Scientist: The target is a phospholipase from Actinomycetes, possibly a single domain of it: MTEHHHHYGTSEPGSVILELGEGIGALVLDAPPDLAGQEIEISPSEGGPRTHSMVRERHTGVRTVYAAVYPVLAAGDYVVWRQDGSQAGQVTIRGGQASRFRWPEVTPAGLA

The starting minibinder is: QNKYRKYLKELYKEAKRLRGIKKDEKLDELILIIEELLDDENPDKEMFEFAFRAFIKLVKKLQ

The two are predicted to dock like this:
């Protein structure tokens, strides 16, 4: 005799998608010009898949900037990765807002 | 073809027009985000709704 029972979960399979829609933010990562063309990876601080965006020359009216843009990110804390695998820093993404991260300078202090 | 791509293009035009009137760092950020969204050939409703809500909040703040 095989037992037959039903489970119904109250969690929706699409609830992750709805949370991303409600808790979606963006990141503008300001970078020095020498990073132009490089892919910059970020990942959730608590773990998860990395995502990337390329640093590109961009024009915002009267000035030129170099930025990687991540237009759709789940809200939360992120690690920004250097090319050598070390951390460049962390940034918090808030739903409904754009956040900004400034790439740390690589120029030694006192030489500029 | 994709209706959200069309909507994002219209939003982009409005954001650029407002940028010509008001100089604002958050508006500049939003313009960059919309440009990146428009690189997607097939943006979804979530992408558009984020950009639209961000734009509306910004317009209210700038008034």
């Amino acid at each position: 005799m095989t037992e037959h029972h039903h489970h119904y979960g109250t969690s929706e399979p699409g609830s992750v998608i709805l949370e991303l829609g409600e808790g979606i933010g963006a990141l503008v990562l300001d970078a020095p010009p020498d990073l132009a063309g490089q892919e910059i990876e970020i990942s959730p601080s608590e773990g998860g898949p990395r995502t990337h965006s390329m640093v590109r020359e961009r024009h915002t009216g009267v000035r030129t900037v170099y930025a990687a843009v991540y237009p759709v990110l789940a809200a939360g804390d992120y690690v920004v990765w250097r090319q050598d695998g070390s951390q460049a820093g962390q940034v918090t993404i808030r739903g409904g807002q754009a956040s900004r991260f400034r790439w740390p300078e690589v120029t030694p202090a006192g030489l500029a | 073809q994709n209706k959200y791509r069309k909507y994002l293009k219209e939003l982009y035009k409005e954001a650029k027009r407002l940028r010509g009137i008001k100089k604002d760092e958050k508006l500049d950020e939003l313009i960059l985000i919309i440009e990146e969204l428009l690189d997607d050939e097939n943006p979804d409703k979530e992408m558009f709704e984020f950009a639209f809500r961000a734009f509306i909040k910004l317009v209210k703040k700038l008034q």

Colleague: Every structure and change in binding here comes from a computational model judging predicted interfaces, not from measurement.

Scientist: With that design as the template, what does E25R/F50W do in the first trial?

Colleague: Predicted binding hardly moves, so the template stays. The binder's E25 forms a salt bridge with the target's R100, and its F50 lies against the target's G25, A26, G96 and Q97. Arginine reverses a charge and tryptophan enlarges a ring, but the variant's placement is too uncertain to show how either is accommodated.

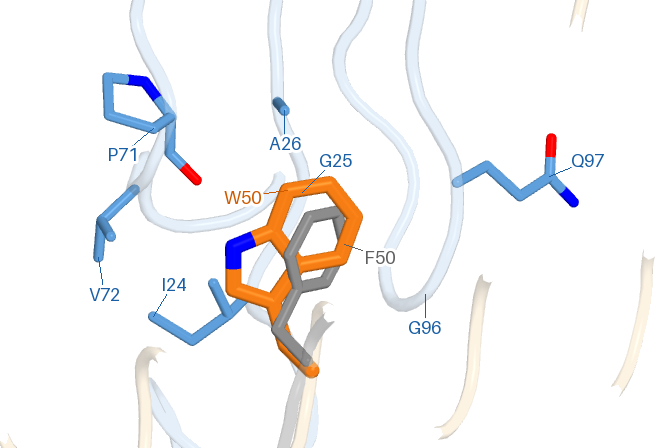
F50W, overlaid on the template's pose near target G25, A26, G96 and Q97, with the old side chain gray, the new one orange and target residues blue. Here and below, any dashes link polar atoms that lie close in one sampled model; a bond that most other predictions lack is treated as absent in the text.

Scientist: What about E36N/E46Q?

Colleague: That gives a predicted loss. In the binder's second helix, E36 pairs with target R58 and rests against V69 and P71, while E46, in the third, touches target L20. Both replacements remove a negative charge. With no reliable pose and two changes at once, I can't apportion the loss.

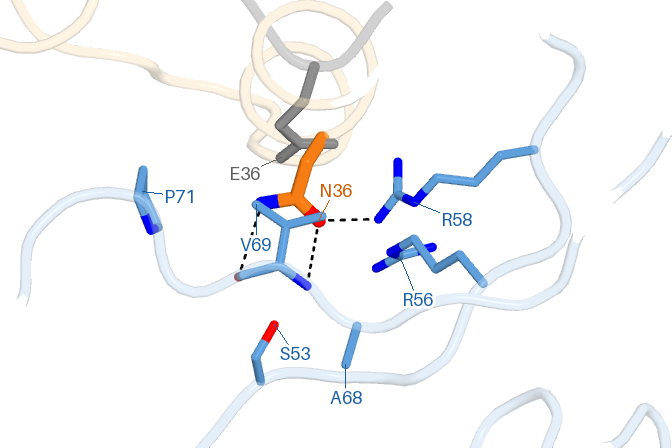
E36N beside target R56, R58, V69 and P71.

Scientist: And E36D, which keeps the charge?

Colleague: Also a predicted loss, with the binding position unresolved. Aspartate is one carbon shorter, so glutamate's length may be needed to reach target R58 while covering V69 and P71.

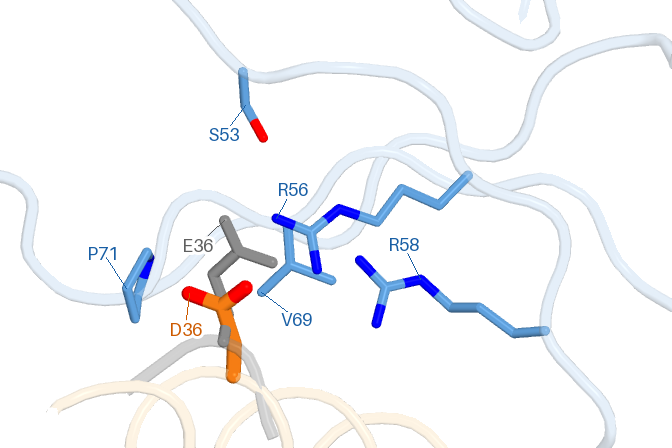
E36D with target R56, R58, V69 and P71.

Scientist: How does R53Q fare, in the third helix?

Colleague: The prediction is essentially level. The binder's R53 only grazes target G21. Glutamine instead meets target L18, and binder E49 picks up target L20. The contacts rearrange without evident benefit, so R53 stays.

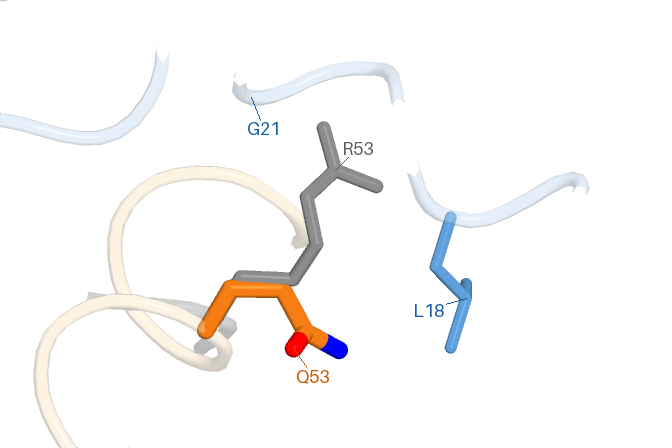
R53Q near target L18 and G21.

Scientist: Suppose the second helix takes E25D/D28S.

Colleague: The model predicts a loss. The first replacement shortens the partner of target R100, and the second removes an acid that sits against target T60. No dependable pose emerges, and this trial cannot separate their effects.

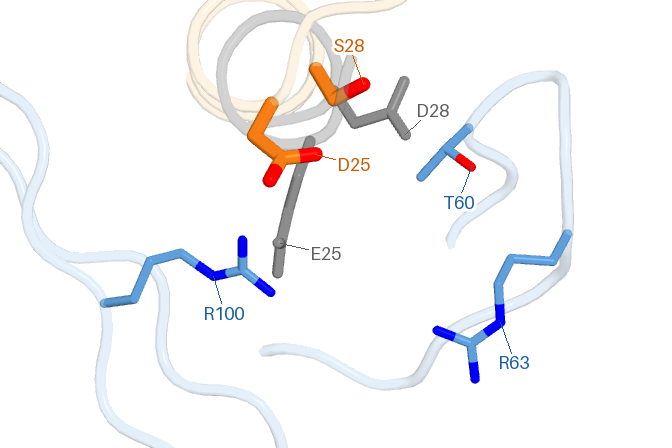
E25D/D28S with target T60, R63 and R100.

Scientist: What happens with I33M?

Colleague: It comes out as a predicted loss. The binder's I33 occupies a nonpolar patch made of target A26, V28, V69, P71 and A98. Methionine is hydrophobic too, but longer and more flexible. A compact, branched shape may fit better, though the variant's own contacts are uncertain.

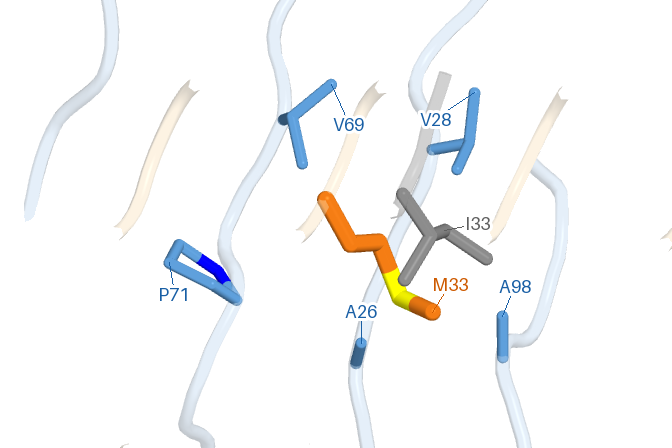
I33M among target A26, V28, V69, P71 and A98.

Scientist: And Q1M, at the binder's tip?

Colleague: No appreciable change is predicted, and it isn't kept. Q1 makes no consistent contact with the target. Even this variant lacks a trustworthy pose, so an uncertain placement need not mean that a key contact has broken.

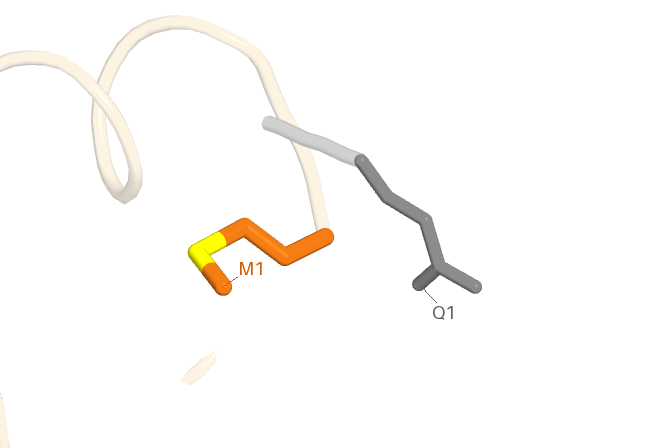
Q1M, with no target residue close enough to draw.

Scientist: What does L32Q do in the second helix?

Colleague: It brings a predicted loss. The binder's L32 leans on target R58 and T60. Those are polar residues, but both offer carbon surfaces, which leucine probably covers better than an amide does. Where the glutamine would sit is unclear.

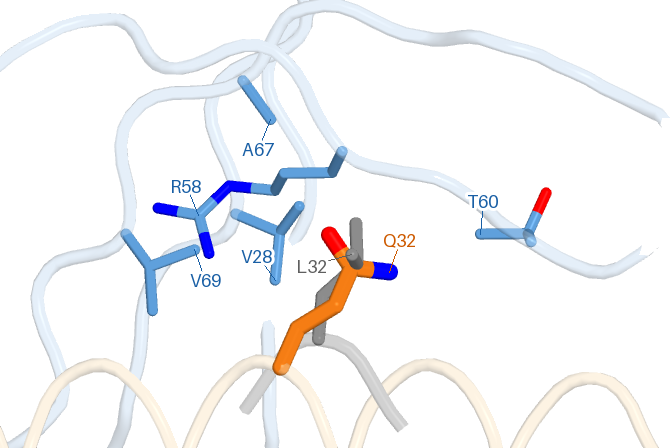
L32Q near target V28, R58, T60 and V69.

Scientist: What about E25D by itself?

Colleague: Predicted binding stays about even, and the template stands. The salt bridge to target R100 disappears, as does the hydrogen bond from binder K26 to the backbone of target A98. Both therefore seem dispensable here, and the earlier E25D/D28S loss probably involves D28S, alone or in combination.

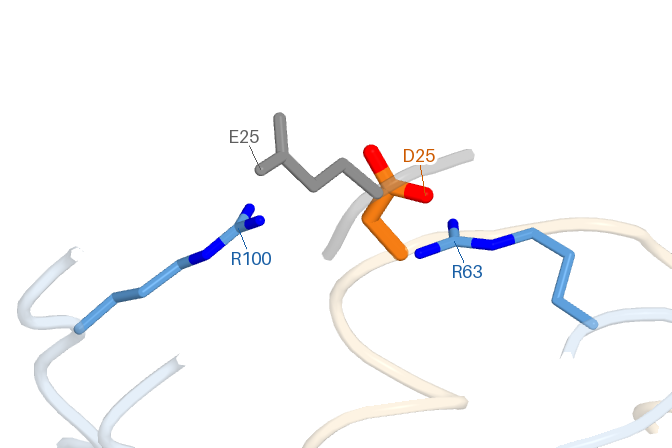
E25D with target R63 and R100.

Scientist: How does the E36K/K57I trial turn out?

Colleague: A loss is predicted. Binder K57 has no regular partner on the target, whereas E36K puts a positive charge where an acid paired with target R58. Repulsion is plausible, but the pose is unsettled and K57I could contribute.

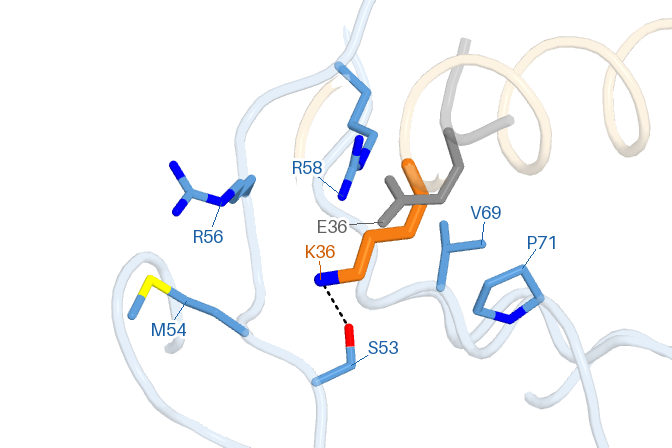
E36K beside target R56, R58, V69 and P71.

Scientist: And L37T, one position along from E36?

Colleague: It is roughly neutral in the prediction, so the template keeps its leucine. Binder L37 rests on target P71, which the smaller threonine only brushes. That bit of packing apparently matters little.

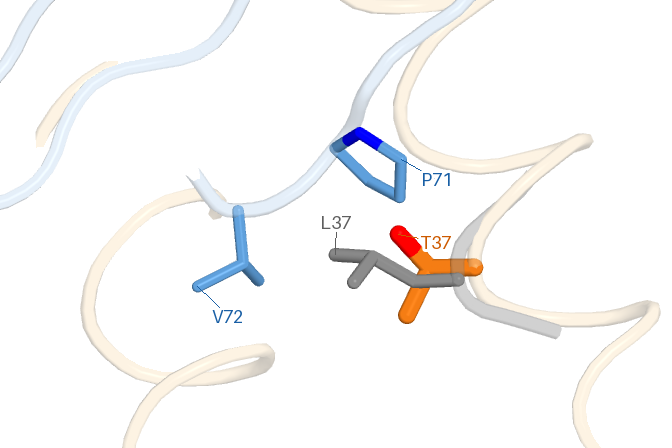
L37T near target P71 and V72.

Scientist: What if two acids become leucines, with E25L/E36L?

Colleague: The result is a predicted loss, without a clear binding position. Neither leucine can form the binder's salt bridges to target R100 and R58. The earlier trials make position 36 the likelier cause, though this pair doesn't establish that.

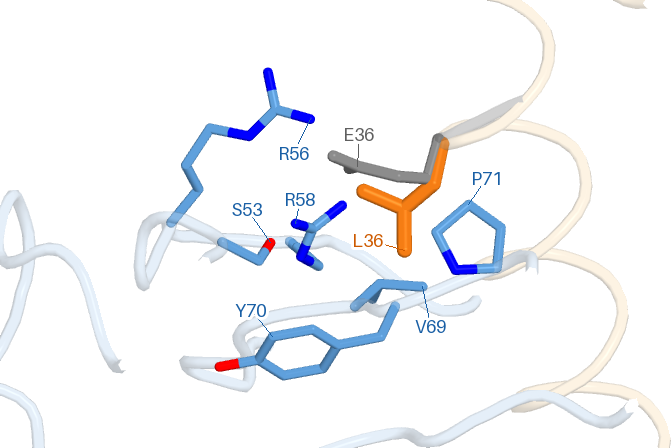
E36L, overlaid on the template's pose, with target R56, R58, V69 and P71.

Scientist: Does E36I alone behave differently?

Colleague: No, it is another predicted loss, again with no secure pose. Isoleucine could in principle cover target V69 and P71, but offers R58 no charge. Together with E36D, this suggests the position needs both acidity and reach.

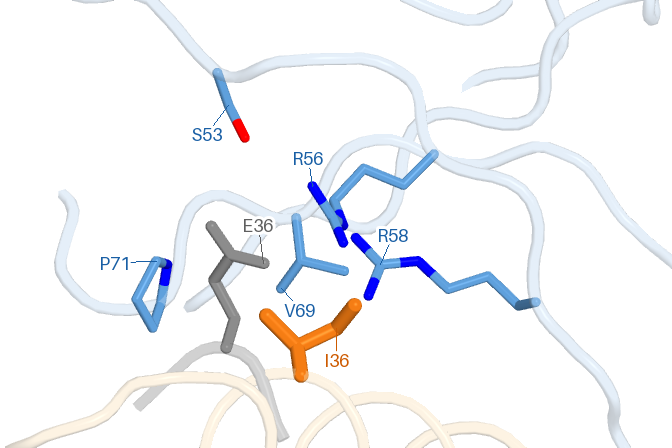
E36I with target R56, R58, V69 and P71.

Scientist: Then what about an acid near target R58, through L32E?

Colleague: The model gives that a loss too. Glutamate might seem a natural partner for arginine, but no convincing pose supports such a pairing. As with L32Q, the likely cost is giving up nonpolar contact with target R58 and T60.

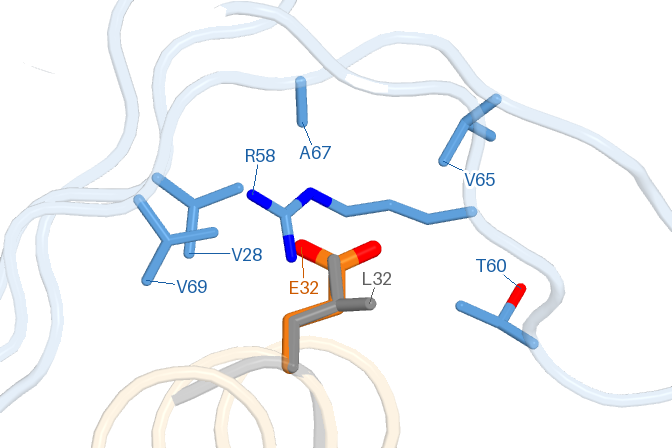
L32E, overlaid on the template's pose, near target R58, T60, V65 and V69.

Scientist: What comes of D28E/E35R?

Colleague: A predicted loss. D28E lengthens the binder's acid at target T60, and E35R reverses a charge at the fringe of target R58. Crowding or repulsion could be responsible, but the placement is doubtful and neither replacement is isolated.

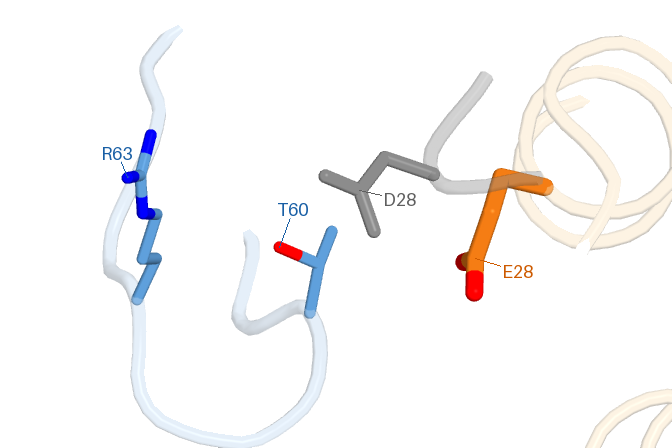
D28E near target T60 and R63.

Scientist: How about A54F, in the third helix?

Colleague: That yields a predicted gain and becomes the template. Alanine made no lasting contact, while the phenylalanine reaches target A98. The binder shifts, and its I33 loses touch with target V28. The ring probably covers nonpolar surface that alanine left open, although the repositioning may also help.

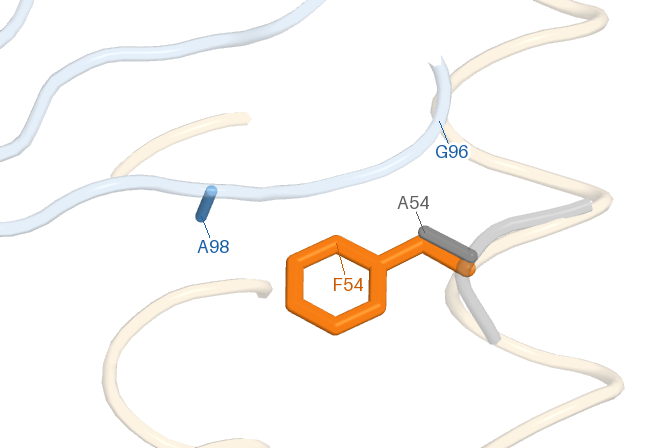
A54F with target G96 and A98.

Scientist: On that template, what does L32F do?

Colleague: It produces a large predicted gain and is carried forward. Leucine touched target R58 and T60, whereas phenylalanine contacts R58, H59 and V65. In the first helix, binder R19 also gains a hydrogen bond to the backbone of target H59. A broad, flat ring can lie along an arginine and against a valine. Given the losses with glutamine and glutamate on the earlier template, I infer that this spot rewards nonpolar area.

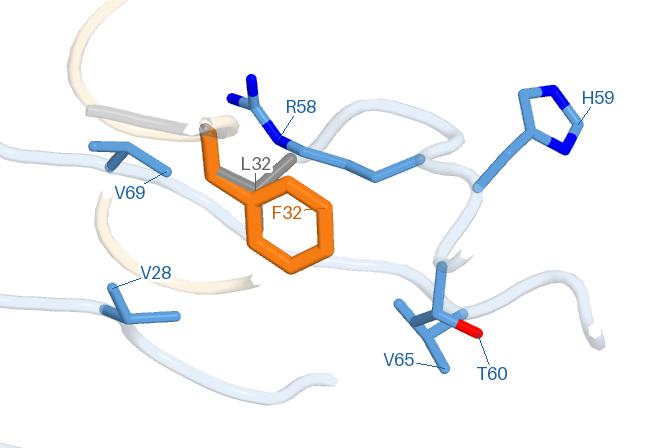
L32F among target R58, H59, T60 and V65.

Scientist: And adding L37T/K45E to that?

Colleague: The pair earns a predicted gain, and both enter the template. The contacts don't explain it: binder T37 just skims target P71, and position 45 has no stable target contact before or after. L37T alone was neutral, but on a different template, so I can't credit K45E alone.

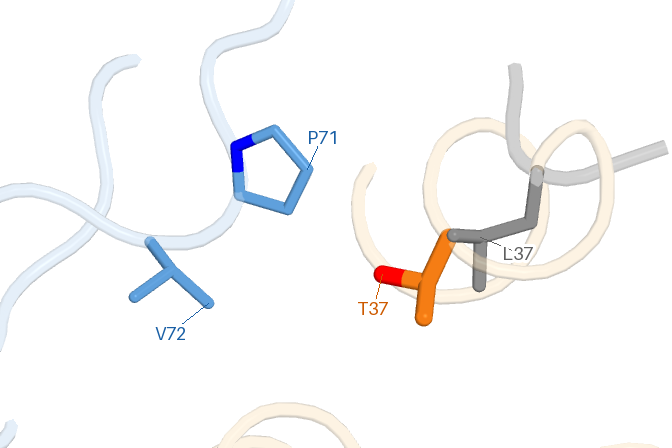
L37T near target P71 and V72.

Scientist: Which design is best overall?

Colleague: The one carrying L32F/L37T/K45E/A54F, with a large predicted gain over the start and a confidently modelled interface: QNKYRKYLKELYKEAKRLRGIKKDEKLDELIFIIEETLDDENPDEEMFEFAFRFFIKLVKKLQ

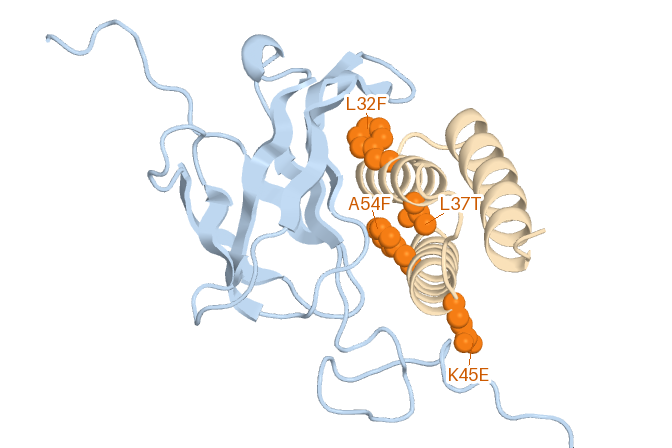
The whole final complex, with the target pale blue, the binder pale orange and side chains that differ from the start as orange spheres.

Scientist: So what does this target want from a binder?

Colleague: The predictions favor nonpolar packing on its strands, with acids placed to meet its arginines. On the binder, that means an aromatic ring at 32 against target R58, H59 and V65, another at 54 over A98, and a compact, branched isoleucine at 33 on A26 and P71. They also favor glutamate at 36, which in the best design bridges to both target R56 and R58 while lying on V69 and P71.

Around these, binder F50 covers target I24, G25, A26, G96 and Q97, D39 pairs with R56, E29 pairs with R100, and R19 bonds to the H59 backbone, though no trial isolates their worth. Binder positions 25, 37 and 53 look more forgiving.

The predictions argue against glutamine or glutamate at 32, methionine at 33, and shortening E36 or removing its charge. More tentatively, they favor leaving D28 in place against target T60.